# Fitting a helical minibinder to a DUF3783 protein

A phenylalanine on one of the target's helices offers a broad, nonpolar ring between two glutamates, one a turn before it and one a turn after. The target is a DUF3783 domain-containing protein from Bacillota, possibly a single domain of it.

Target sequence: MKAKITPRKEMVLLYRPEQADAQEKLPQLLEEMGIEYRLVAQEELSMWTGELAGYLHHTPEQAEREDYPQLTAAMAMGGFNSRRLDQLLKGVAAQGISLPIKMVITPHNERWEFGQLIQEVSQEHALFMAMERLKRLSDRASRLTQPDEEIRLLIKQSKELLAQMNRNDDRQPSKEELDQAADRLEQLLTK

Starting minibinder, 65 residues: MSEFILIIILIYFRGRYAKTPESFREALESLIIFLYSYEDEDEVVKEMIKELFDILKKYDEENED

Co-folded model of the target and the binder:
Amino acid sequence: MKAKITPRKEMVLLYRPEQADAQEKLPQLLEEMGIEYRLVAQEELSMWTGELAGYLHHTPEQAEREDYPQLTAAMAMGGFNSRRLDQLLKGVAAQGISLPIKMVITPHNERWEFGQLIQEVSQEHALFMAMERLKRLSDRASRLTQPDEEIRLLIKQSKELLAQMNRNDDRQPSKEELDQAADRLEQLLTK
Amino acid sequence: MSEFILIIILIYFRGRYAKTPESFREALESLIIFLYSYEDEDEVVKEMIKELFDILKKYDEENED
Repeated sequence: MKAKITPRKEMVLLYRPEQADAQEKLPQLLEEMGIEYRLVAQEELSMWTGELAGYLHHTPEQAEREDYPQLTAAMAMGGFNSRRLDQLLKGVAAQGISLPIKMVITPHNERWEFGQLIQEVSQEHALFMAMERLKRLSDRASRLTQPDEEIRLLIKQSKELLAQMNRNDDRQPSKEELDQAADRLEQLLTK
Repeated sequence: MSEFILIIILIYFRGRYAKTPESFREALESLIIFLYSYEDEDEVVKEMIKELFDILKKYDEENED
């Protein structure tokens, strides 16, 4: 039998939970579940994510760390098995906490500055929200009984943009392209 | 309709994590966490989360010895 790798301790990093009105609810939930957590200060966003979580010992470097603007509230989760992760996420949802920027701490991202990780996840979230909005507007436009030519073309263009997101290649539409199509659809539908 | 959006989201996350050294388990966890942001909007999303956790649970059980 091979030696087992010791699982990492369950850990949660919280940045600005007050923005989500979670400054009391989240710590209470985590304490009830026996989960260790750390409230991450603005000046700590330049620290490595794994260092904040206690998974790494970071040797000081001479290079300047990046200064971050104030970022969106975020929650990073490390060391959970599937059952505990499910329990945590259901607990967060049951408390009515609206904190959309969540991430897992992984061997890949633990050497990233936490601020950089928040920015990356926030950009992905914004892209998916743009996709959902465009799909919703395109579906609404598709339910018109007699759409004019402009609406028909825009529906076709919107479906092609969304299909490009489905392709595994480097020519995925930008958030700006998705928003432009959605704005035009919304304008035409609100007449 | 919401099912179409969820499929697009799943493919995007899978494609992104498959391009890096991140493991299948890491990609699955990240996807589950993302879908919880949409749980209240669609029963299809709730069912998908349940199925993905079942897969993650099987993966963890098979790698625990």

That phenylalanine is target F128. The starting binder met it with F13 from its first helix and F34 from its second, while its third helix lay against target S82, L85 and D86. All structures and verdicts here come from computation, and no affinity was measured. Each candidate carried several substitutions and was compared with the template, the best design up to that point.

## I33H, Y36K and L56M

These substitutions were predicted to impair binding severely, and the candidate could not be placed reliably. In the second helix, I33 had rested on target M77, K102 and V104, while Y36 had hydrogen-bonded to target D86 and leaned on L89 and K90. L56, in the third helix, had touched target S82. More polar side chains at 33 and 36 may have suited these largely nonpolar contacts poorly.

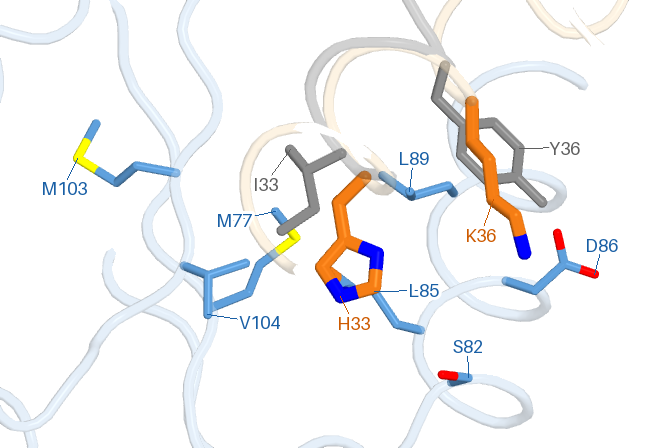
I33H and Y36K near target M77, D86, L89 and V104, with old side chains gray, new ones orange and target residues blue. Dashes in these pictures mark polar contacts in a single prediction; only those that persist from model to model count as bonds in the text.

## T20I, R25K and D60P

A large predicted impairment followed T20I, R25K and D60P, leaving the pose uncertain. T20 and R25 had only grazed the target, but D60, in the third helix, had hydrogen-bonded to both the side chain and backbone of target S82. Proline cannot replace those bonds and disrupts helices, making it the likeliest cause.

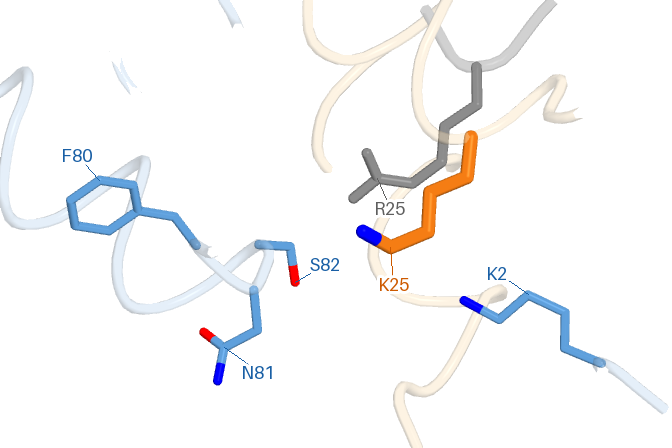
R25K beside target F80, N81 and S82.

## Y12V, E22K and Y36V

This candidate was predicted to bind far more weakly, and no dependable pose emerged. Y12, in the first helix, and E22, in a loop, had been peripheral. Valine at 36 could neither reach as far as tyrosine nor hydrogen-bond to target D86, which may have mattered more.

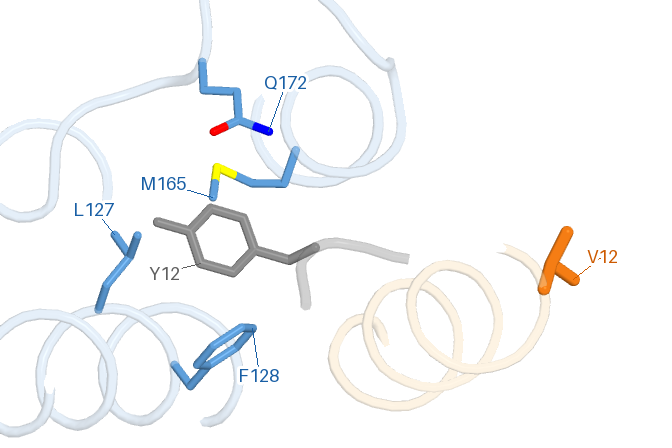
Y12V, overlaid on the template's pose, near target F128, M165 and Q172.

## Y17F, I33K and Y36I

Together, these were predicted to impair binding greatly, again without a credible pose. Y17, in the first helix, had only brushed target E124. The other substitutions brought a charge to the nonpolar contact with target M77 and V104 and removed the hydroxyl that had bonded to D86. Either could have been costly.

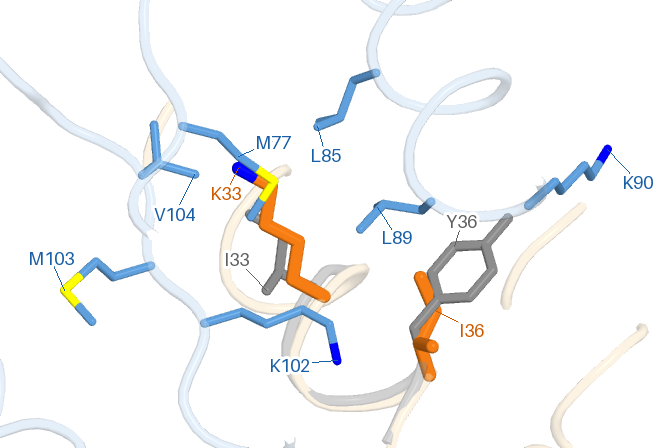
I33K and Y36I, overlaid on the template's pose, near target M77, L89, K90 and V104.

## Y17L and Y36R

The pair was predicted to impair binding sharply, and its placement was unresolved. Arginine might in principle pair with target D86, but it would also approach the positive K90. Since Y17 had contributed little contact, suspicion fell on the loss of Y36, although no candidate changed it alone.

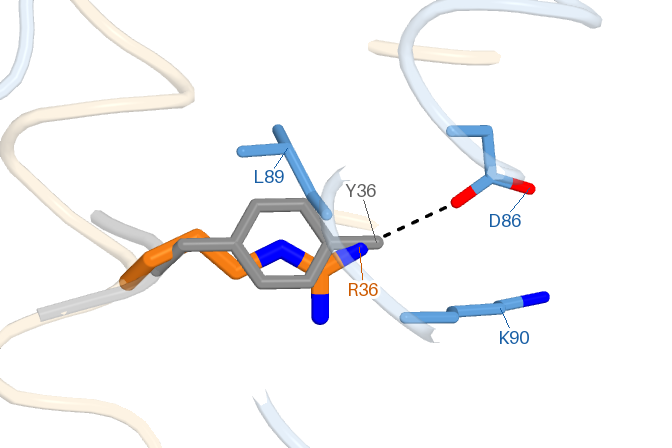
Y36R beside target D86, L89 and K90.

## I33M, F53G and L56D

Predicted binding fell steeply with this trio, and no pose could be trusted. F53, in the third helix, had covered target S82, L85 and D86. Glycine removed that ring and tends to loosen helices, while D56 added a negative charge near target S82 and D86. Those changes obscured any effect of the milder I33M.

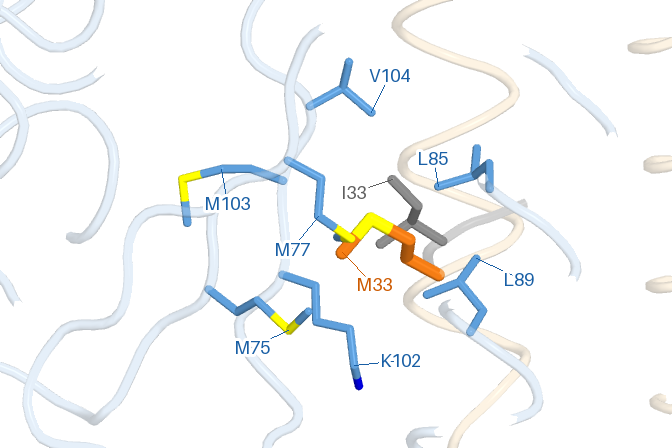
I33M, overlaid on the template's pose, among target M77, L89, K102 and V104.

## Y12A, E22S and E41T

These substitutions were predicted to impair binding, with the pose left in doubt. E41T removed a loop charge that had sat unfavorably close to target E132, and Y12 and E22 had made only glancing contacts. The contacts did not explain the loss.

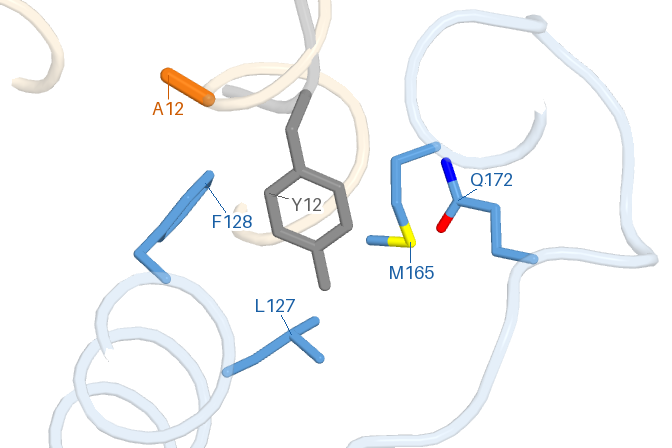
Y12A, overlaid on the template's pose, near target F128, M165 and Q172.

## S30Q and I33L

This pair in the second helix was predicted to improve binding, and it became the template. S30 had scarcely reached target V104, whereas the longer Q30 hydrogen-bonded to its backbone. L33 kept the contacts with target M77, K102 and V104 and added L89 and M103. Binder K57 also gained a salt bridge to target D86. A strand's exposed backbone suits an amide, and leucine's shape probably fitted the neighboring surface better, but the two effects were not separated.

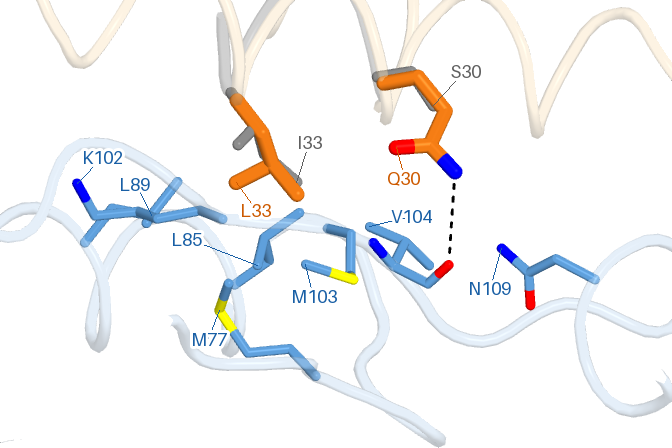
S30Q and I33L against target M77, L89, K102, M103 and V104.

## Y12Q and Q30R

Y12Q with Q30R was predicted to impair binding. In the new template, Y12 lay on target E124 and F128, but Q12 touched M165 instead. R30 traded the backbone bond to target V104 for a salt bridge to E124, and the binder shifted. The ion pair apparently did not repay what was lost.

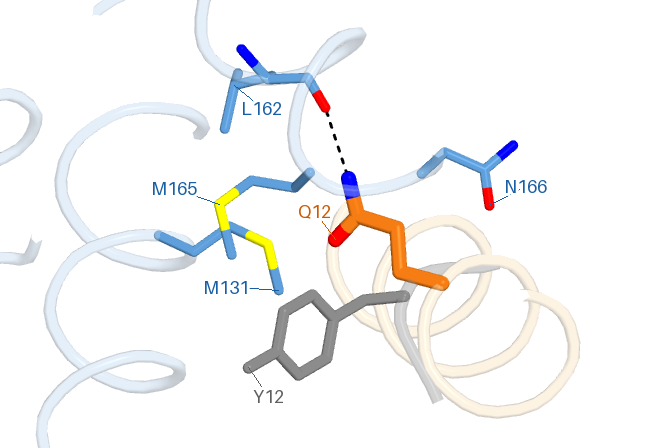
Y12Q near target M131, L162 and M165, with the old binder overlaid on the new pose.

## I5L and G15L

These first-helix substitutions were predicted to impair binding. I5 had rested on target M131 and K135, whereas L5 held no consistent contact. Position 15 remained marginal, although binder E22 gained contact with target H108. Isoleucine's branching may have mattered at position 5, since leucine is the same size.

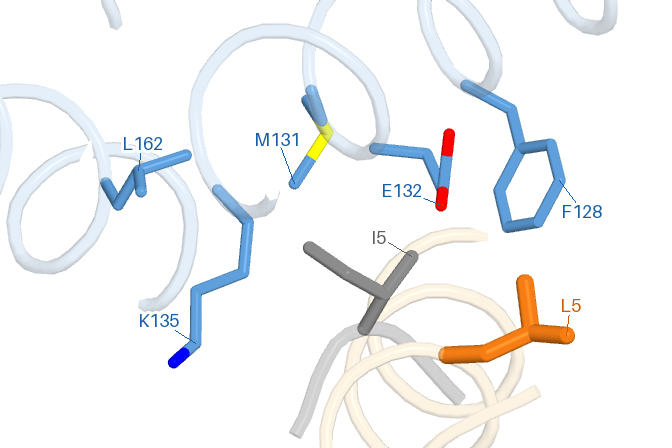
I5L near target M131, E132 and K135.

## I11T and F34Q

The prediction for I11T and F34Q was impaired binding. F34 had spanned target E124, H125 and F128. Q34 kept F128 and hydrogen-bonded to H125, while position 11 moved from target N166 to F128. Binder D60 also lost its bond to the backbone of target S82. The added hydrogen bond seemed a poor exchange for a broad ring.

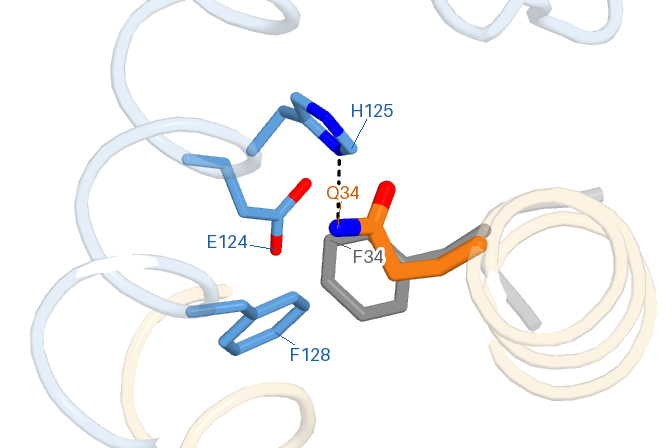
F34Q beside target E124, H125 and F128.

## R16E and Q30Y

This combination was predicted to impair binding drastically and gave no reliable pose. R16, in the first helix, had formed a salt bridge with target E120, which glutamate would repel. Q30Y replaced the amide bonded to target V104 with a bulky ring. Both were plausible causes.

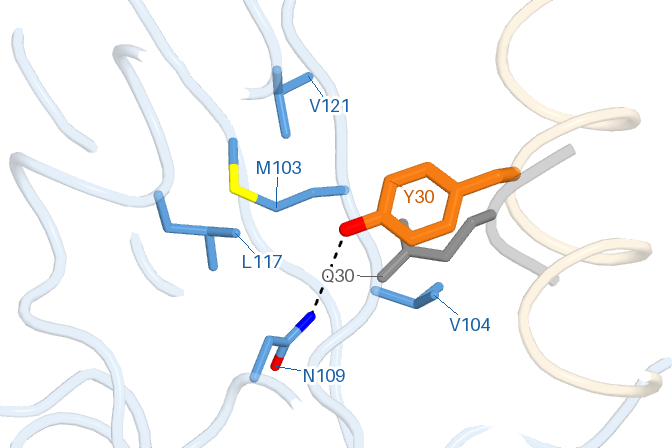
Q30Y near target M103, V104 and V121.

## F34R and L56F

Binding was predicted to weaken with F34R and L56F. R34 kept target F128, paired with E124 and hydrogen-bonded to the backbone of K102, but left H125. F56 touched target S82 as leucine had. The pose shifted, and binder F4 lost target K135, despite new contacts from binder I7 and R25. Again, polar bonds did not appear to make up for the ring at 34.

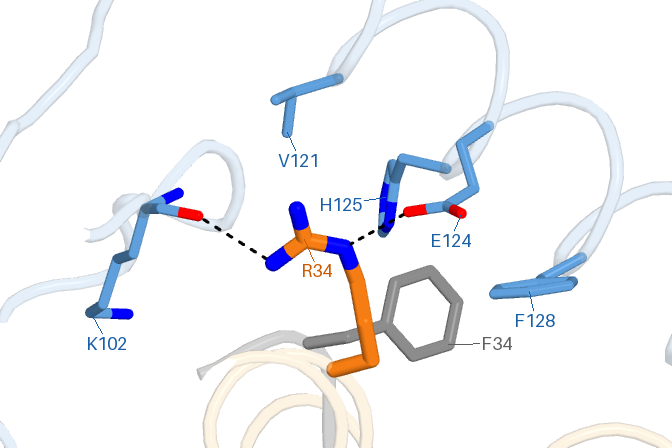
F34R among target K102, E124, H125 and F128.

## F34T and D60Q

These two were predicted to impair binding heavily. The small T34 reached only target F128, and Q60 kept the backbone bond to target S82 but lost the side-chain bond. The first helix rearranged its contacts, and binder F53 lost target L89. Weakening separate parts of the interface at once may explain the size of the drop.

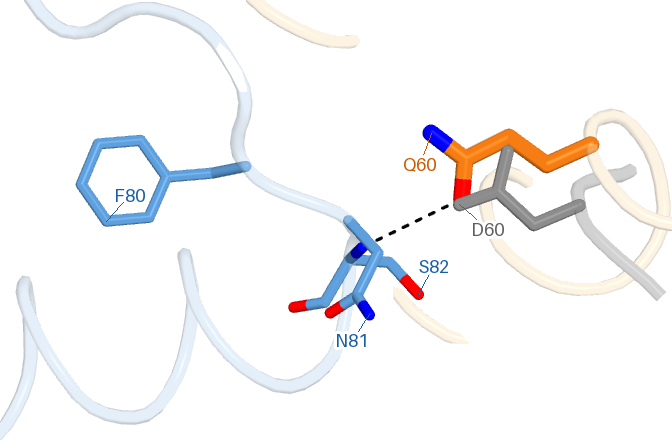
D60Q beside target F80, N81 and S82.

## R16E and F34M

Impaired binding was predicted for this pair. E16 lost the salt bridge to target E120 and found no lasting partner. M34 retained target H125 and F128 but not E124, and the pose moved. The charge reversal alone might have been responsible, so this was weak evidence against methionine.

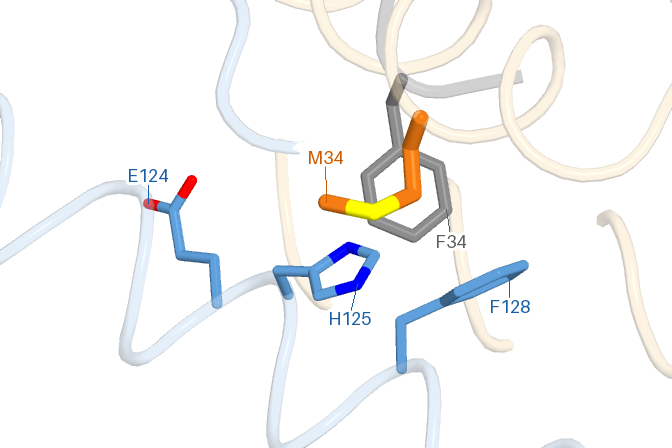
F34M beside target E124, H125 and F128.

## E29A, Y38F and K57R

The trio was predicted to improve binding and was carried forward as the template. In the second helix, A29 largely withdrew from target V104, and F38 stayed on H125 and M129 without tyrosine's hydrogen bond to H125. R57, in the third helix, lost the salt bridge to target D86. Meanwhile, binder S37 hydrogen-bonded to target H125, and binder R25 to the backbone of target F80. The gain may have come from these adjustments, since the substituted residues themselves gave up contacts.

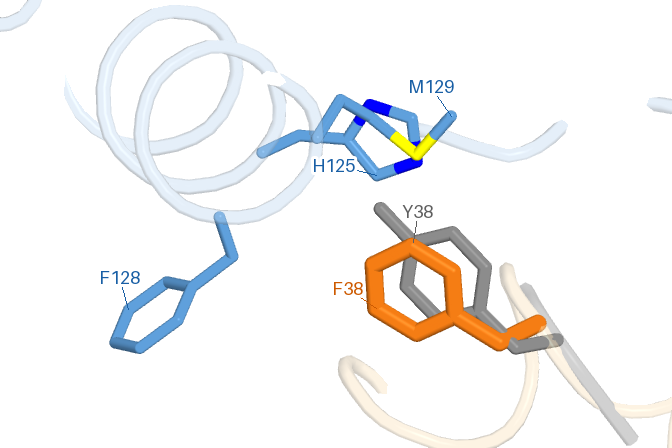
Y38F against target H125, F128 and M129.

## Y12R and A29M

These were predicted to leave binding essentially unchanged, so the template stayed. R12 kept target F128, gave up E124 and hydrogen-bonded to Q172, while M29 reached F80 and L85. Binder R57 paired with target D86, and the backbone of binder S37 bonded to target H125. The added contacts brought no clear advantage.

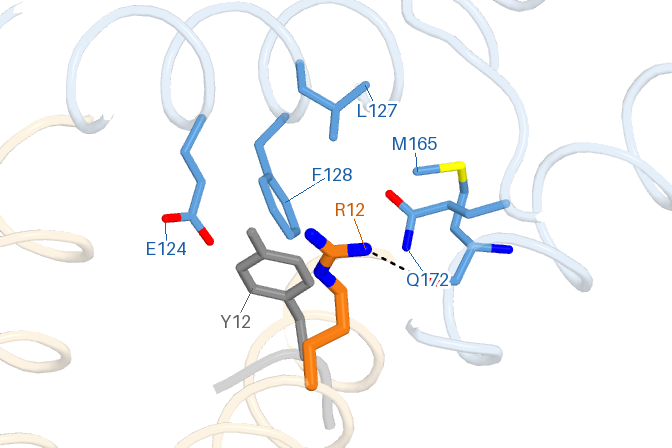
Y12R near target E124, F128 and Q172.

## R16K and S37G

R16K with S37G was predicted to improve binding, and both were kept. R16 had paired with target E124 in this template, whereas K16 bridged both E120 and E124. G37 gave up serine's contact with target P100 and hydrogen-bonded to H125 through its backbone. Lysine may have fitted better between the acids, and glycine may have allowed a closer approach, but neither was tested alone.

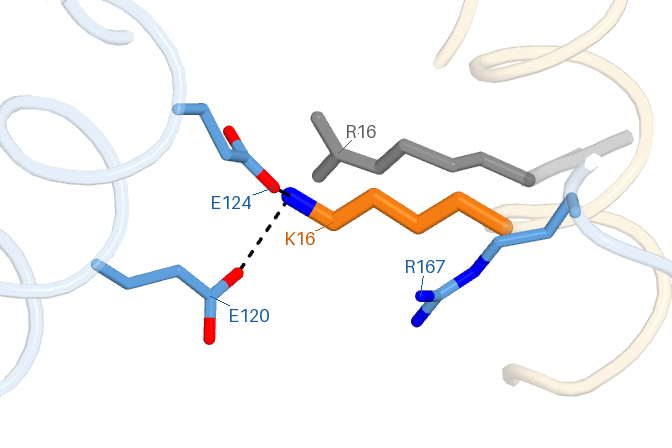
R16K near target E120 and E124.

## What the predictions favor

The best design overall carried R16K, E29A, S30Q, I33L, S37G, Y38F and K57R. It had a confidently modelled interface and was predicted to bind far better than the start.

Final sequence: MSEFILIIILIYFRGKYAKTPESFREALAQLILFLYGFEDEDEVVKEMIKELFDILRKYDEENED

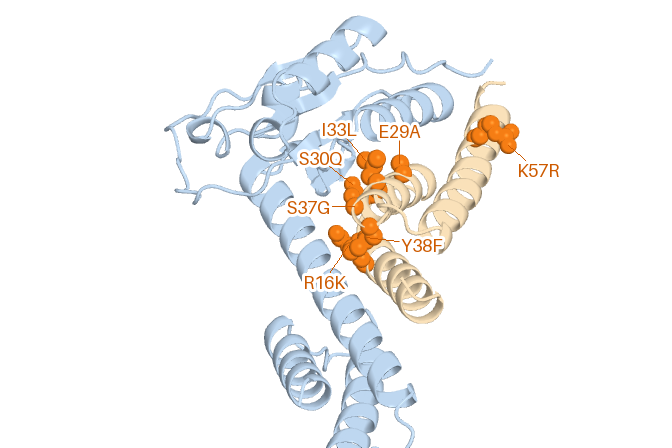
The final complex, with the target pale blue, the binder pale orange and side chains that differ from the start as orange spheres.

Because substitutions came in groups, the preferences at single positions are inferences. The predictions favor nonpolar coverage of the target helix around F128: phenylalanines at binder positions 34 and 38, a long side chain at 12, and F4, I5, I8 and I9 along the stretch from target F128 to K135. They also favor leucine at 33 against the target's strands, with Y36 and F53 covering target L89.

The favored polar contacts were a positive charge at binder position 16 for target E120 and E124, glutamine at 30 for the backbone of K102 and V104, and aspartate at 60 for S82. Glycine at 37 suited a backbone bond to target H125.

The predictions argue against an acid at 16, arginine or tyrosine at 30, histidine or lysine at 33, and giving up I5, D60 or the rings at 34, 36 and 53. Extra salt bridges and hydrogen bonds did not rescue candidates that had lost F34.